Researcher: The target is a ribonuclease H-like domain-containing protein from Peptostreptococcaceae, possibly just one domain of it: MEVITKTLDELIDIPPNHFVFDIETTGLNSNYCKVILIGILFNQDNKTVIKQFFADTEDDEKELLLSFINTIKNYQNHITFNGLTFDIPFLNTRLKKHNIDFYLSKNDDIDILKLIRPFKEKLSLSDCKLKTQKND

The starting design is an 87-residue minibinder: NPRIDKIVIETLALLILAAVFYSFWRERRRRRRRGDDDDDDDEEELEEELEELWDEFFEEFRERLEDSDDEEAIEELLELAREYKRR

Where do they meet?

Modeller: The binder's first helix lies across the target's strands, from Phe54 past Val20 and Leu41 toward the loop around Asp13. Its second helix meets the region around target Ile116 and Phe119. Every structure and outcome here comes from comparing computed complexes, and none is measured. Each variant is judged against the baseline, the best design so far.

Researcher: Take the binder's isoleucine 16 to valine, phenylalanine 21 to alanine and glutamate 51 to glutamine. On the target, Ile16 touches Ile50, Phe21 touches Ile112, Leu115 and Ile116, and Glu51 touches Phe119 and Lys120.

Modeller: Predicted binding is about the same, so the baseline stays. Val16 and Ala21 only graze the target, while Gln51 and binder Leu50 reach target Ile116, perhaps offsetting the lost packing.

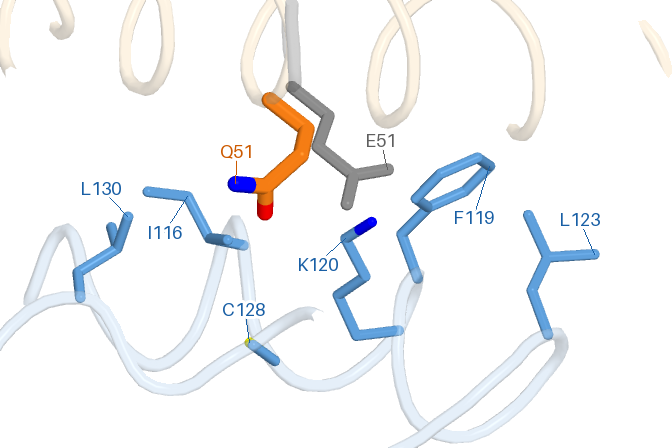
Glutamate 51 to glutamine near Ile116, Phe119 and Lys120, with the old side chain gray, the new one orange and target residues blue. Here and below, any dashes link polar atoms that lie close in one sampled model; the text counts only contacts that most of the models share.

Researcher: What about alanine 19 to isoleucine, valine 20 to isoleucine and tryptophan 54 to valine? Ala19 and Val20 both meet target Ile12, Ala19 also meets Leu41, and Trp54 covers Phe81, Ile112 and Ile116.

Modeller: The calculation strongly disfavors this and finds no reliable binding arrangement. Crowding near target Ile12 or losing the broad tryptophan ring could be responsible.

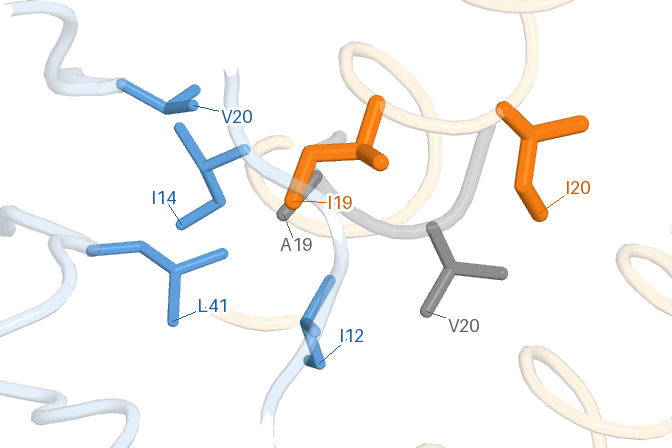
Alanine 19 and valine 20, each to isoleucine, near target Ile12 and Leu41.

Researcher: And tyrosine 22 to valine, glutamate 48 to isoleucine and arginine 82 to lysine? Tyr22 lies against target Pro15, Ile79, Ile110 and Leu115, Glu48 against Phe119, and Arg82 pairs with Glu10.

Modeller: The calculation sees little difference, and the baseline holds. Val22 still finds hydrophobic partners in target Pro15, Ile79 and Ile112, and Lys82 keeps the salt bridge, which may explain the tolerance. Ile48 has no lasting contact.

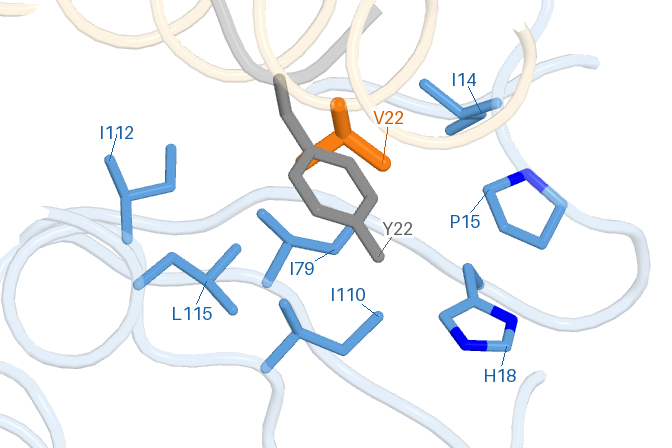
Tyrosine 22 to valine among target Pro15, Ile79, Ile110 and Ile112.

Researcher: Consider leucine 15 to tryptophan with glutamate 48 to aspartate. Leu15 nestles among target Val20, Phe21, Gly39, Ile40 and Leu41, and Glu48 touches Phe119.

Modeller: Predicted binding is much weaker, with no dependable placement of the binder. Position 48 has already tolerated a change, so the likelier cause is a tryptophan too large for the leucine's niche.

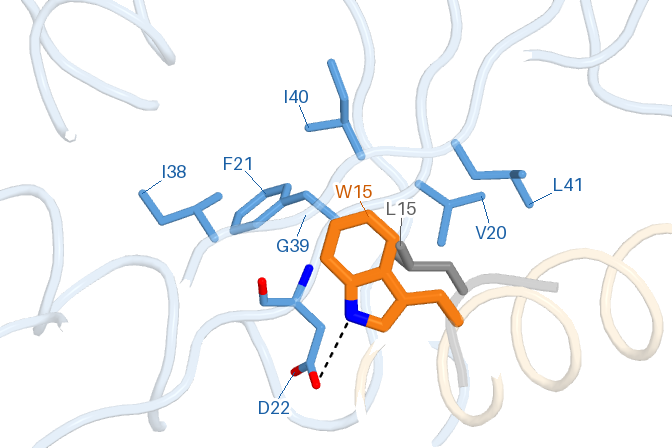
Leucine 15 to tryptophan beside target Val20, Gly39 and Leu41.

Researcher: How about isoleucine 4 to proline and alanine 19 to valine? Ile4 rests on target Phe54, and Ala19 on Ile12 and Leu41.

Modeller: This pair is heavily disfavored by the calculation, and the complex becomes uncertain. Proline may disturb the start of the helix, or branched valine may not fit where alanine does.

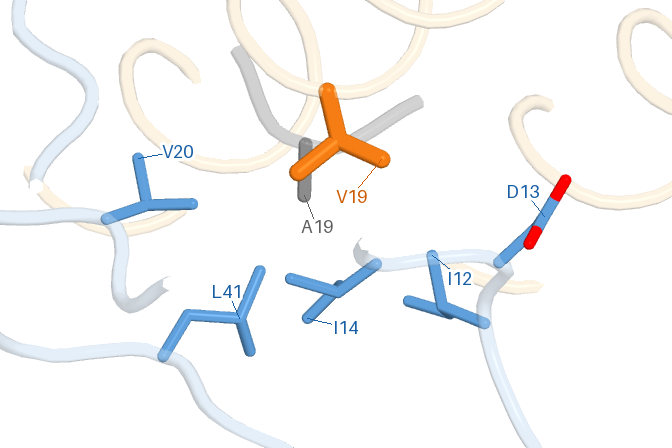
Alanine 19 to valine near target Ile12 and Leu41.

Researcher: Suppose we pair leucine 15 to phenylalanine with glutamate 51 to glutamine. Leu15 occupies that niche by target Gly39, and Glu51 meets Phe119 and Lys120.

Modeller: Predicted binding is far weaker, and no convincing complex forms. Gln51 appears in an earlier neutral variant, so suspicion falls on Phe15. A rigid ring probably cannot fit so close to the target's backbone.

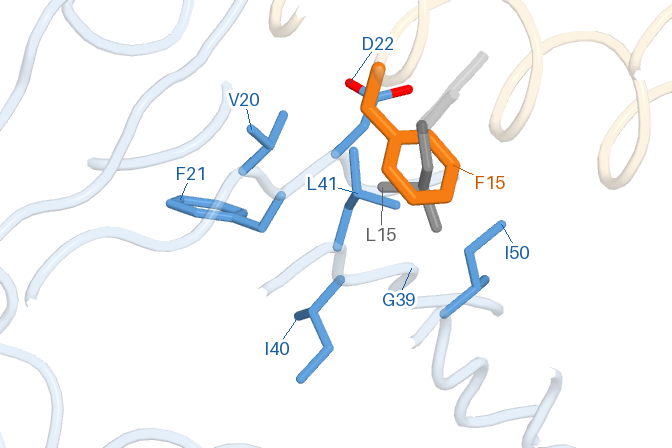
Leucine 15 to phenylalanine beside target Val20, Gly39 and Leu41.

Researcher: What does glutamate 47 to alanine do alone? In the second helix, Glu47 touches target Phe119 and forms a salt bridge with Lys122.

Modeller: It is favored by the calculation and becomes the baseline. Ala47 sits against target Ile116 and Pro118, and binder Glu51 gains a salt bridge to Arg117, while binder Phe21 and Glu48 lose packing. The small side chain seems to let the helix settle differently, outweighing the lost charge pair.

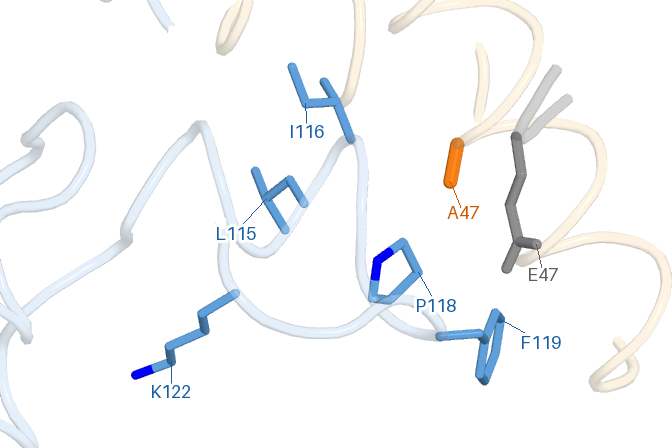
Glutamate 47 to alanine near target Ile116, Pro118, Phe119 and Lys122.

Researcher: Now take valine 8 to glycine and tryptophan 25 to glutamate. Val8 touches target Ile4 and has a backbone hydrogen bond to Gln52, while Trp25 leans on Leu115.

Modeller: Predicted binding is weaker, so both are dropped. Gly8 keeps the hydrogen bond but loses the packing, Glu25 hardly reaches target Leu115, and binder Tyr22 loses that leucine too. Reduced hydrophobic contact is a plausible cause, as is glycine loosening the helix.

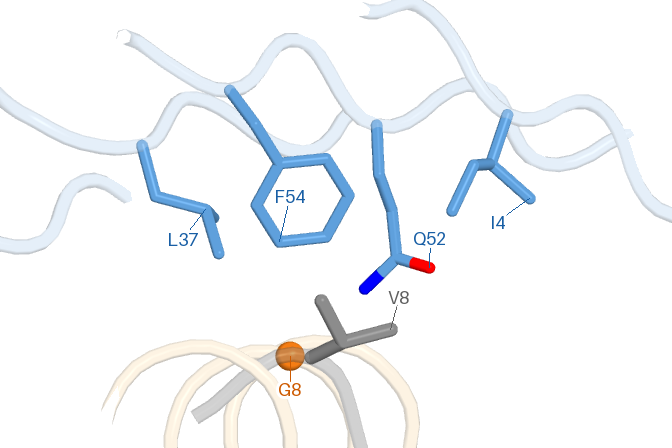
Valine 8 to glycine near target Ile4 and Gln52.

Researcher: What of glutamate 10 to alanine, alanine 47 to serine and arginine 82 to asparagine? The binder's Glu10 has no stable partner, Ala47 touches target Ile116 and Pro118, and Arg82 pairs with the target's own Glu10.

Modeller: The prediction hardly moves, and the baseline remains. Ala10 is still unengaged, Ser47 hydrogen bonds to the backbone of target Leu115, and Asn82 to target Glu10. These bonds may compensate for the contacts they replace.

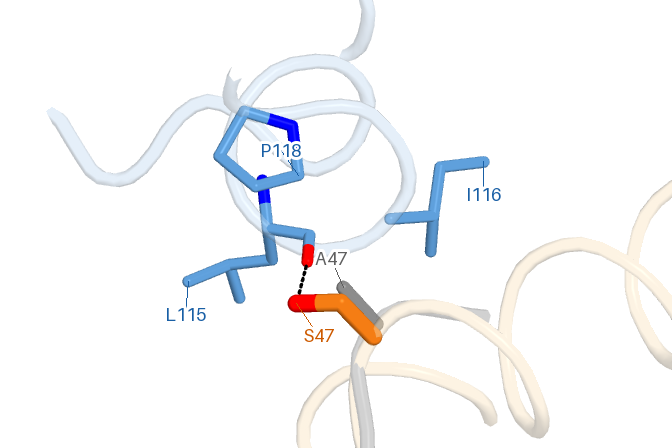
Alanine 47 to serine near target Leu115, Ile116 and Pro118.

Researcher: And leucine 12 to methionine with glutamate 51 to aspartate? Leu12 contacts target Lys6 and Ile50, and Glu51 pairs with Arg117.

Modeller: Predicted binding is stronger, and both edits enter the baseline. Each new residue keeps its old partners, while binder Thr11 gains target Gln52 and binder Ser23 loses a hydrogen bond to the Asp13 backbone. The contacts don't clearly explain the gain.

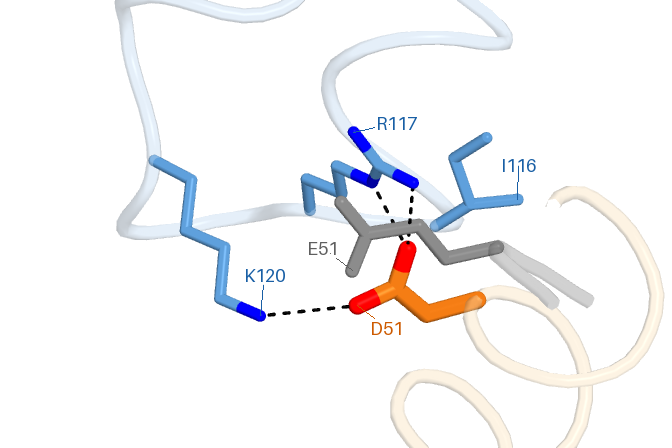
Glutamate 51 to aspartate near target Ile116, Arg117 and Lys120.

Researcher: Consider phenylalanine 21 to histidine, tyrosine 22 to phenylalanine and arginine 82 to glutamate. Phe21 now just brushes target Ile112, Tyr22 spans the patch from Pro15 to Leu115, and Arg82 pairs with Glu10.

Modeller: The calculation disfavors this by a wide margin and cannot place the binder with confidence. Glu82 could repel target Glu10, but all three positions have tolerated other substitutions, and the cause is unresolved.

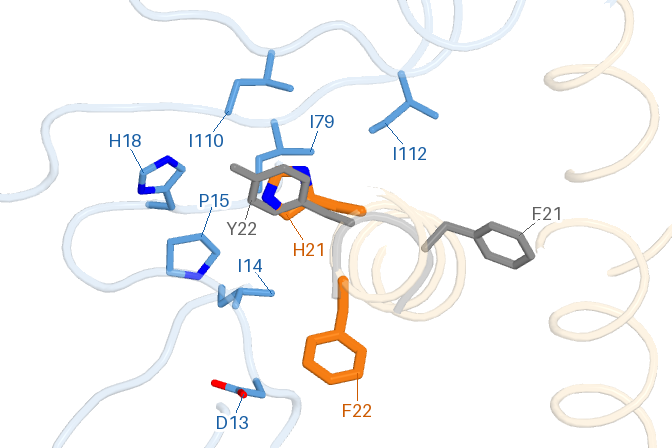
Tyrosine 22 to phenylalanine and phenylalanine 21 to histidine near target Pro15, Ile79 and Ile112.

Researcher: How does alanine 19 to glycine fare? The alanine's methyl group meets target Ile12 and Leu41.

Modeller: Predicted binding is essentially unchanged, so alanine stays. Gly19 only skims target Ile12, Ile14 and Val20, and binder Ile16 picks up Ile12. Given the variants with valine and isoleucine here, smallness may matter more than the methyl's contacts.

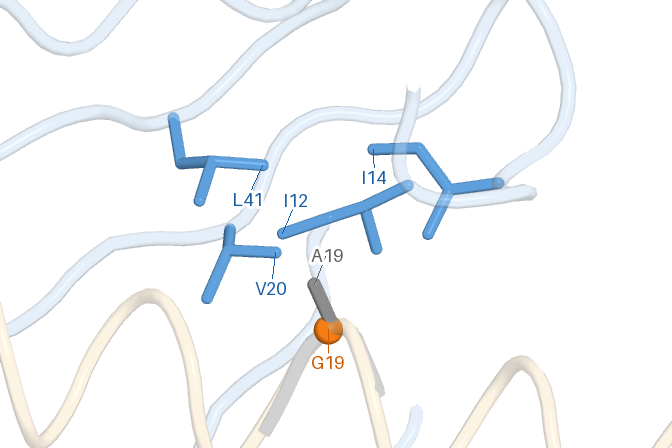
Alanine 19 to glycine near target Ile12, Ile14, Val20 and Leu41.

Researcher: And isoleucine 7 to leucine? Ile7 rests against target Glu24.

Modeller: The calculation has no real preference, and isoleucine is retained. Leu7 touches the same glutamate, as might be expected of a similarly sized hydrophobic side chain.

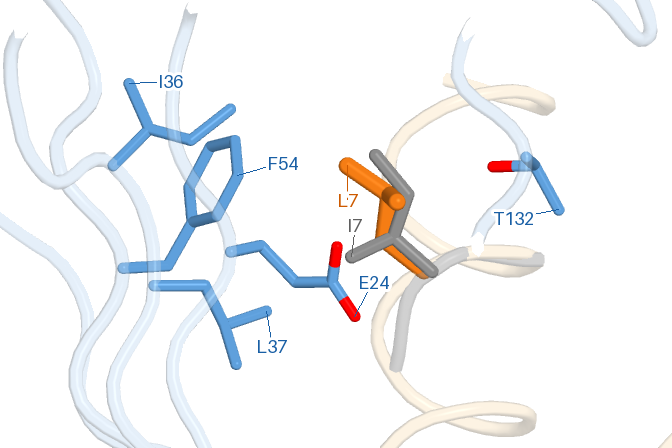
Isoleucine 7 to leucine near target Glu24 and Leu37.

Researcher: Take isoleucine 4 to arginine, threonine 11 to asparagine and leucine 14 to methionine. Ile4 touches target Phe54, Thr11 hydrogen bonds to Glu24 and contacts Leu37 and Gln52, and Leu14 meets Asp22 and Phe81.

Modeller: The calculation favors the set, which becomes the baseline. Arg4 keeps target Phe54 and adds a salt bridge to Glu2. Asn11 hydrogen bonds to Gln52 and to both the side chain and backbone of Asp22, while Met14 keeps the leucine's partners. An amide can both donate and accept hydrogen bonds, so it plausibly suits this polar patch, though no edit can be credited alone.

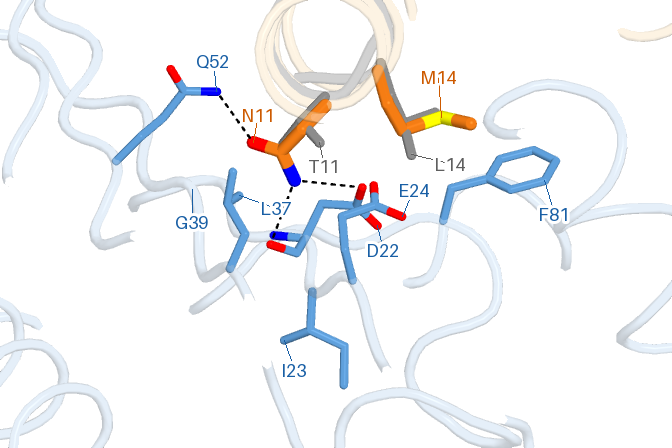
Threonine 11 to asparagine and leucine 14 to methionine near target Asp22, Glu24, Gln52 and Phe81.

Researcher: What about isoleucine 7 to leucine in this setting, where Ile7 touches both Glu24 and Leu37 of the target?

Modeller: Predicted binding stays level, and the baseline keeps isoleucine. Leu7 holds target Glu24 but loses Leu37, a contact that seems dispensable.

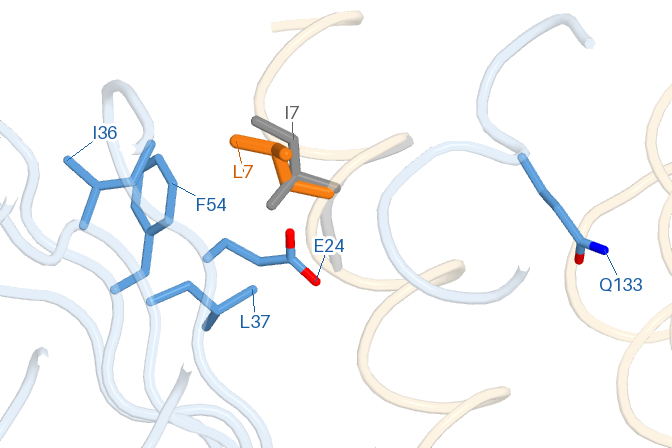
Isoleucine 7 to leucine beside target Glu24, Ile36 and Leu37.

Researcher: Then there is isoleucine 7 to phenylalanine, glutamate 10 to methionine and phenylalanine 58 to histidine. Ile7 meets target Glu24 and Leu37, binder Glu10 now touches Thr132, and Phe58 has no regular partner.

Modeller: These are disfavored by the calculation and set aside. Phe7 trades target Leu37 for Ile36, Met10 loses Thr132 and only brushes Glu24, and His58 remains unengaged. The ring at 7 may fit poorly, or His58 may weaken the binder's own packing.

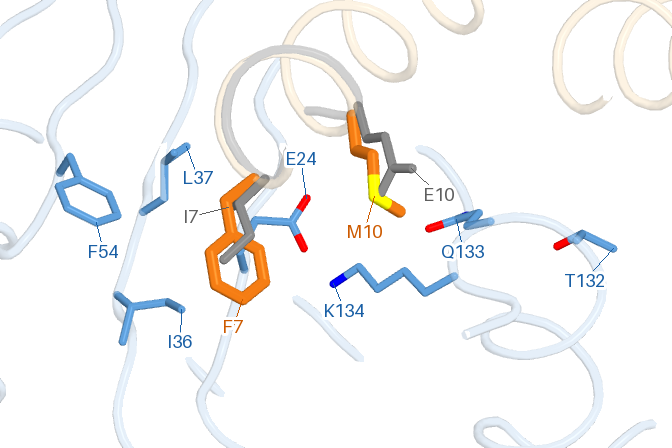
Isoleucine 7 to phenylalanine and glutamate 10 to methionine near target Glu24, Ile36 and Thr132.

Researcher: How about isoleucine 16 to leucine and arginine 26 to valine? Ile16 contacts target Leu8 and Ile50, while Arg26 pairs with Asp13 and touches Pro15.

Modeller: Predicted binding weakens, so neither is kept. Leu16 swaps target Leu8 for Leu41, Val26 loses contact, and binder Arg30 also lets go of Asp13. Either the altered packing or the lost salt bridges could contribute.

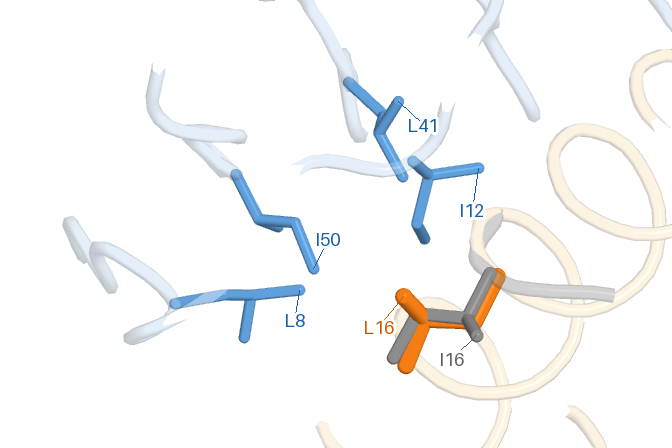
Isoleucine 16 to leucine among target Leu8, Leu41 and Ile50.

Researcher: And alanine 13 to glycine, serine 23 to proline and leucine 50 to methionine? Ala13 has no consistent contact, Ser23 grazes target Ile12 and Asp13, and Leu50 touches Ile116.

Modeller: The calculation rates this about even with the baseline, which stays. Gly13 has no partner, Pro23 rests on target Asp13, and Met50 keeps Ile116. Binder Arg26 and Arg30 both lose their bridges to Asp13, suggesting that those bridges alone don't explain the previous result.

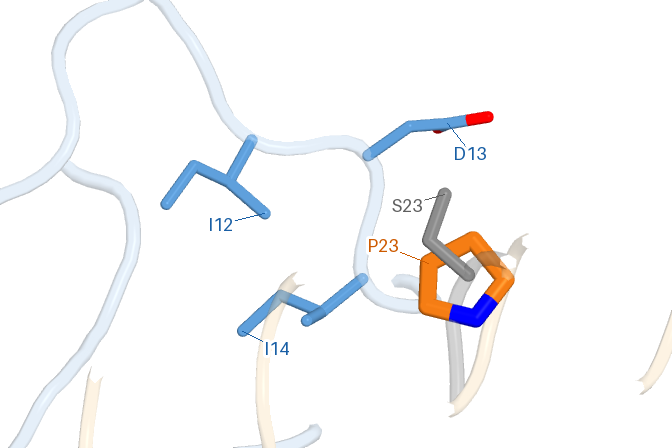
Serine 23 to proline near target Ile12, Asp13 and Ile14.

Researcher: Consider aspartate 55 to histidine, phenylalanine 58 to tyrosine and glutamate 66 to aspartate. Asp55 forms a salt bridge with target Arg117, and the other two make no sustained contact.

Modeller: Predicted binding is weaker, and the edits are left out. His55 only hydrogen bonds to target Arg117, while Tyr58 and Asp66 remain unengaged. Losing the charge pair is a reasonable explanation, though effects within the binder are possible.

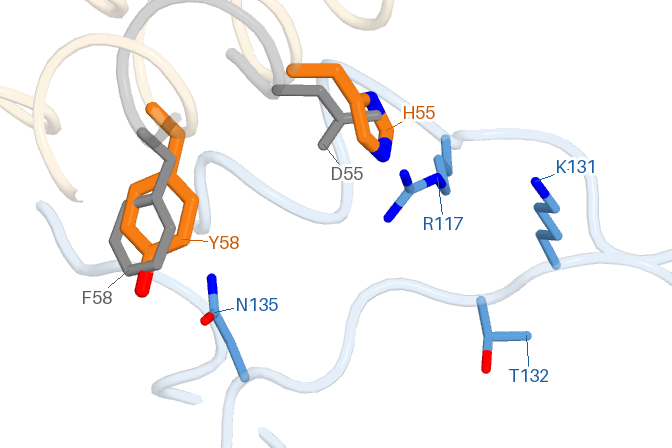
Phenylalanine 58 to tyrosine and aspartate 55 to histidine near target Arg117, Lys131 and Thr132.

Researcher: Which design comes out best overall?

Modeller: The one carrying Arg4, Asn11, Met12, Met14, Ala47 and Asp51. Its predicted binding is far stronger than the starting design's, and its interface is modelled with confidence: NPRRDKIVIENMAMLILAAVFYSFWRERRRRRRRGDDDDDDDEEELAEELDELWDEFFEEFRERLEDSDDEEAIEELLELAREYKRR

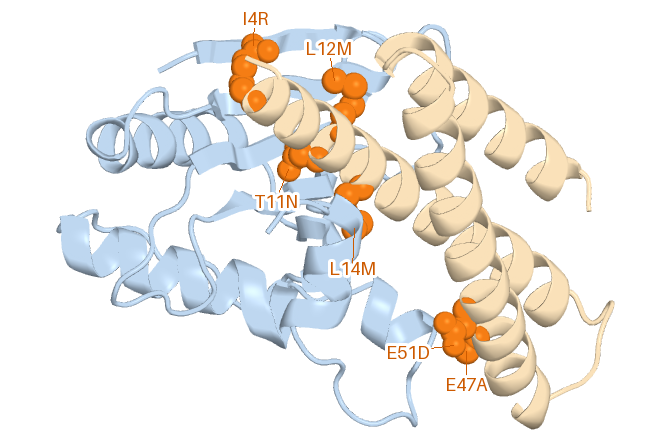
The final complex, with the target pale blue, the binder pale orange and side chains that differ from the start as orange spheres.

Researcher: So what does this target want from a binder?

Modeller: The predictions favor a first helix that fits closely against the strands, with leucine at binder position 15, a very small residue at 19, and hydrophobic side chains at 8, 12, 14, 16 and 22. Asn11 matches the polar patch at target Asp22 and Gln52, and Arg4 reaches target Glu2, though their gain comes jointly with Met14.

On the second helix, they favor a small residue at 47, with Trp54 covering target Phe81, Ile112 and Ile116, and acidic residues at 51 and 55 facing target Arg117.

They argue most strongly against aromatic rings at 15 and branched side chains at 19. Trimming positions 8 and 25, or placing an acid at 82 opposite target Glu10, also looks risky. All these warnings are inferred from variants with several edits.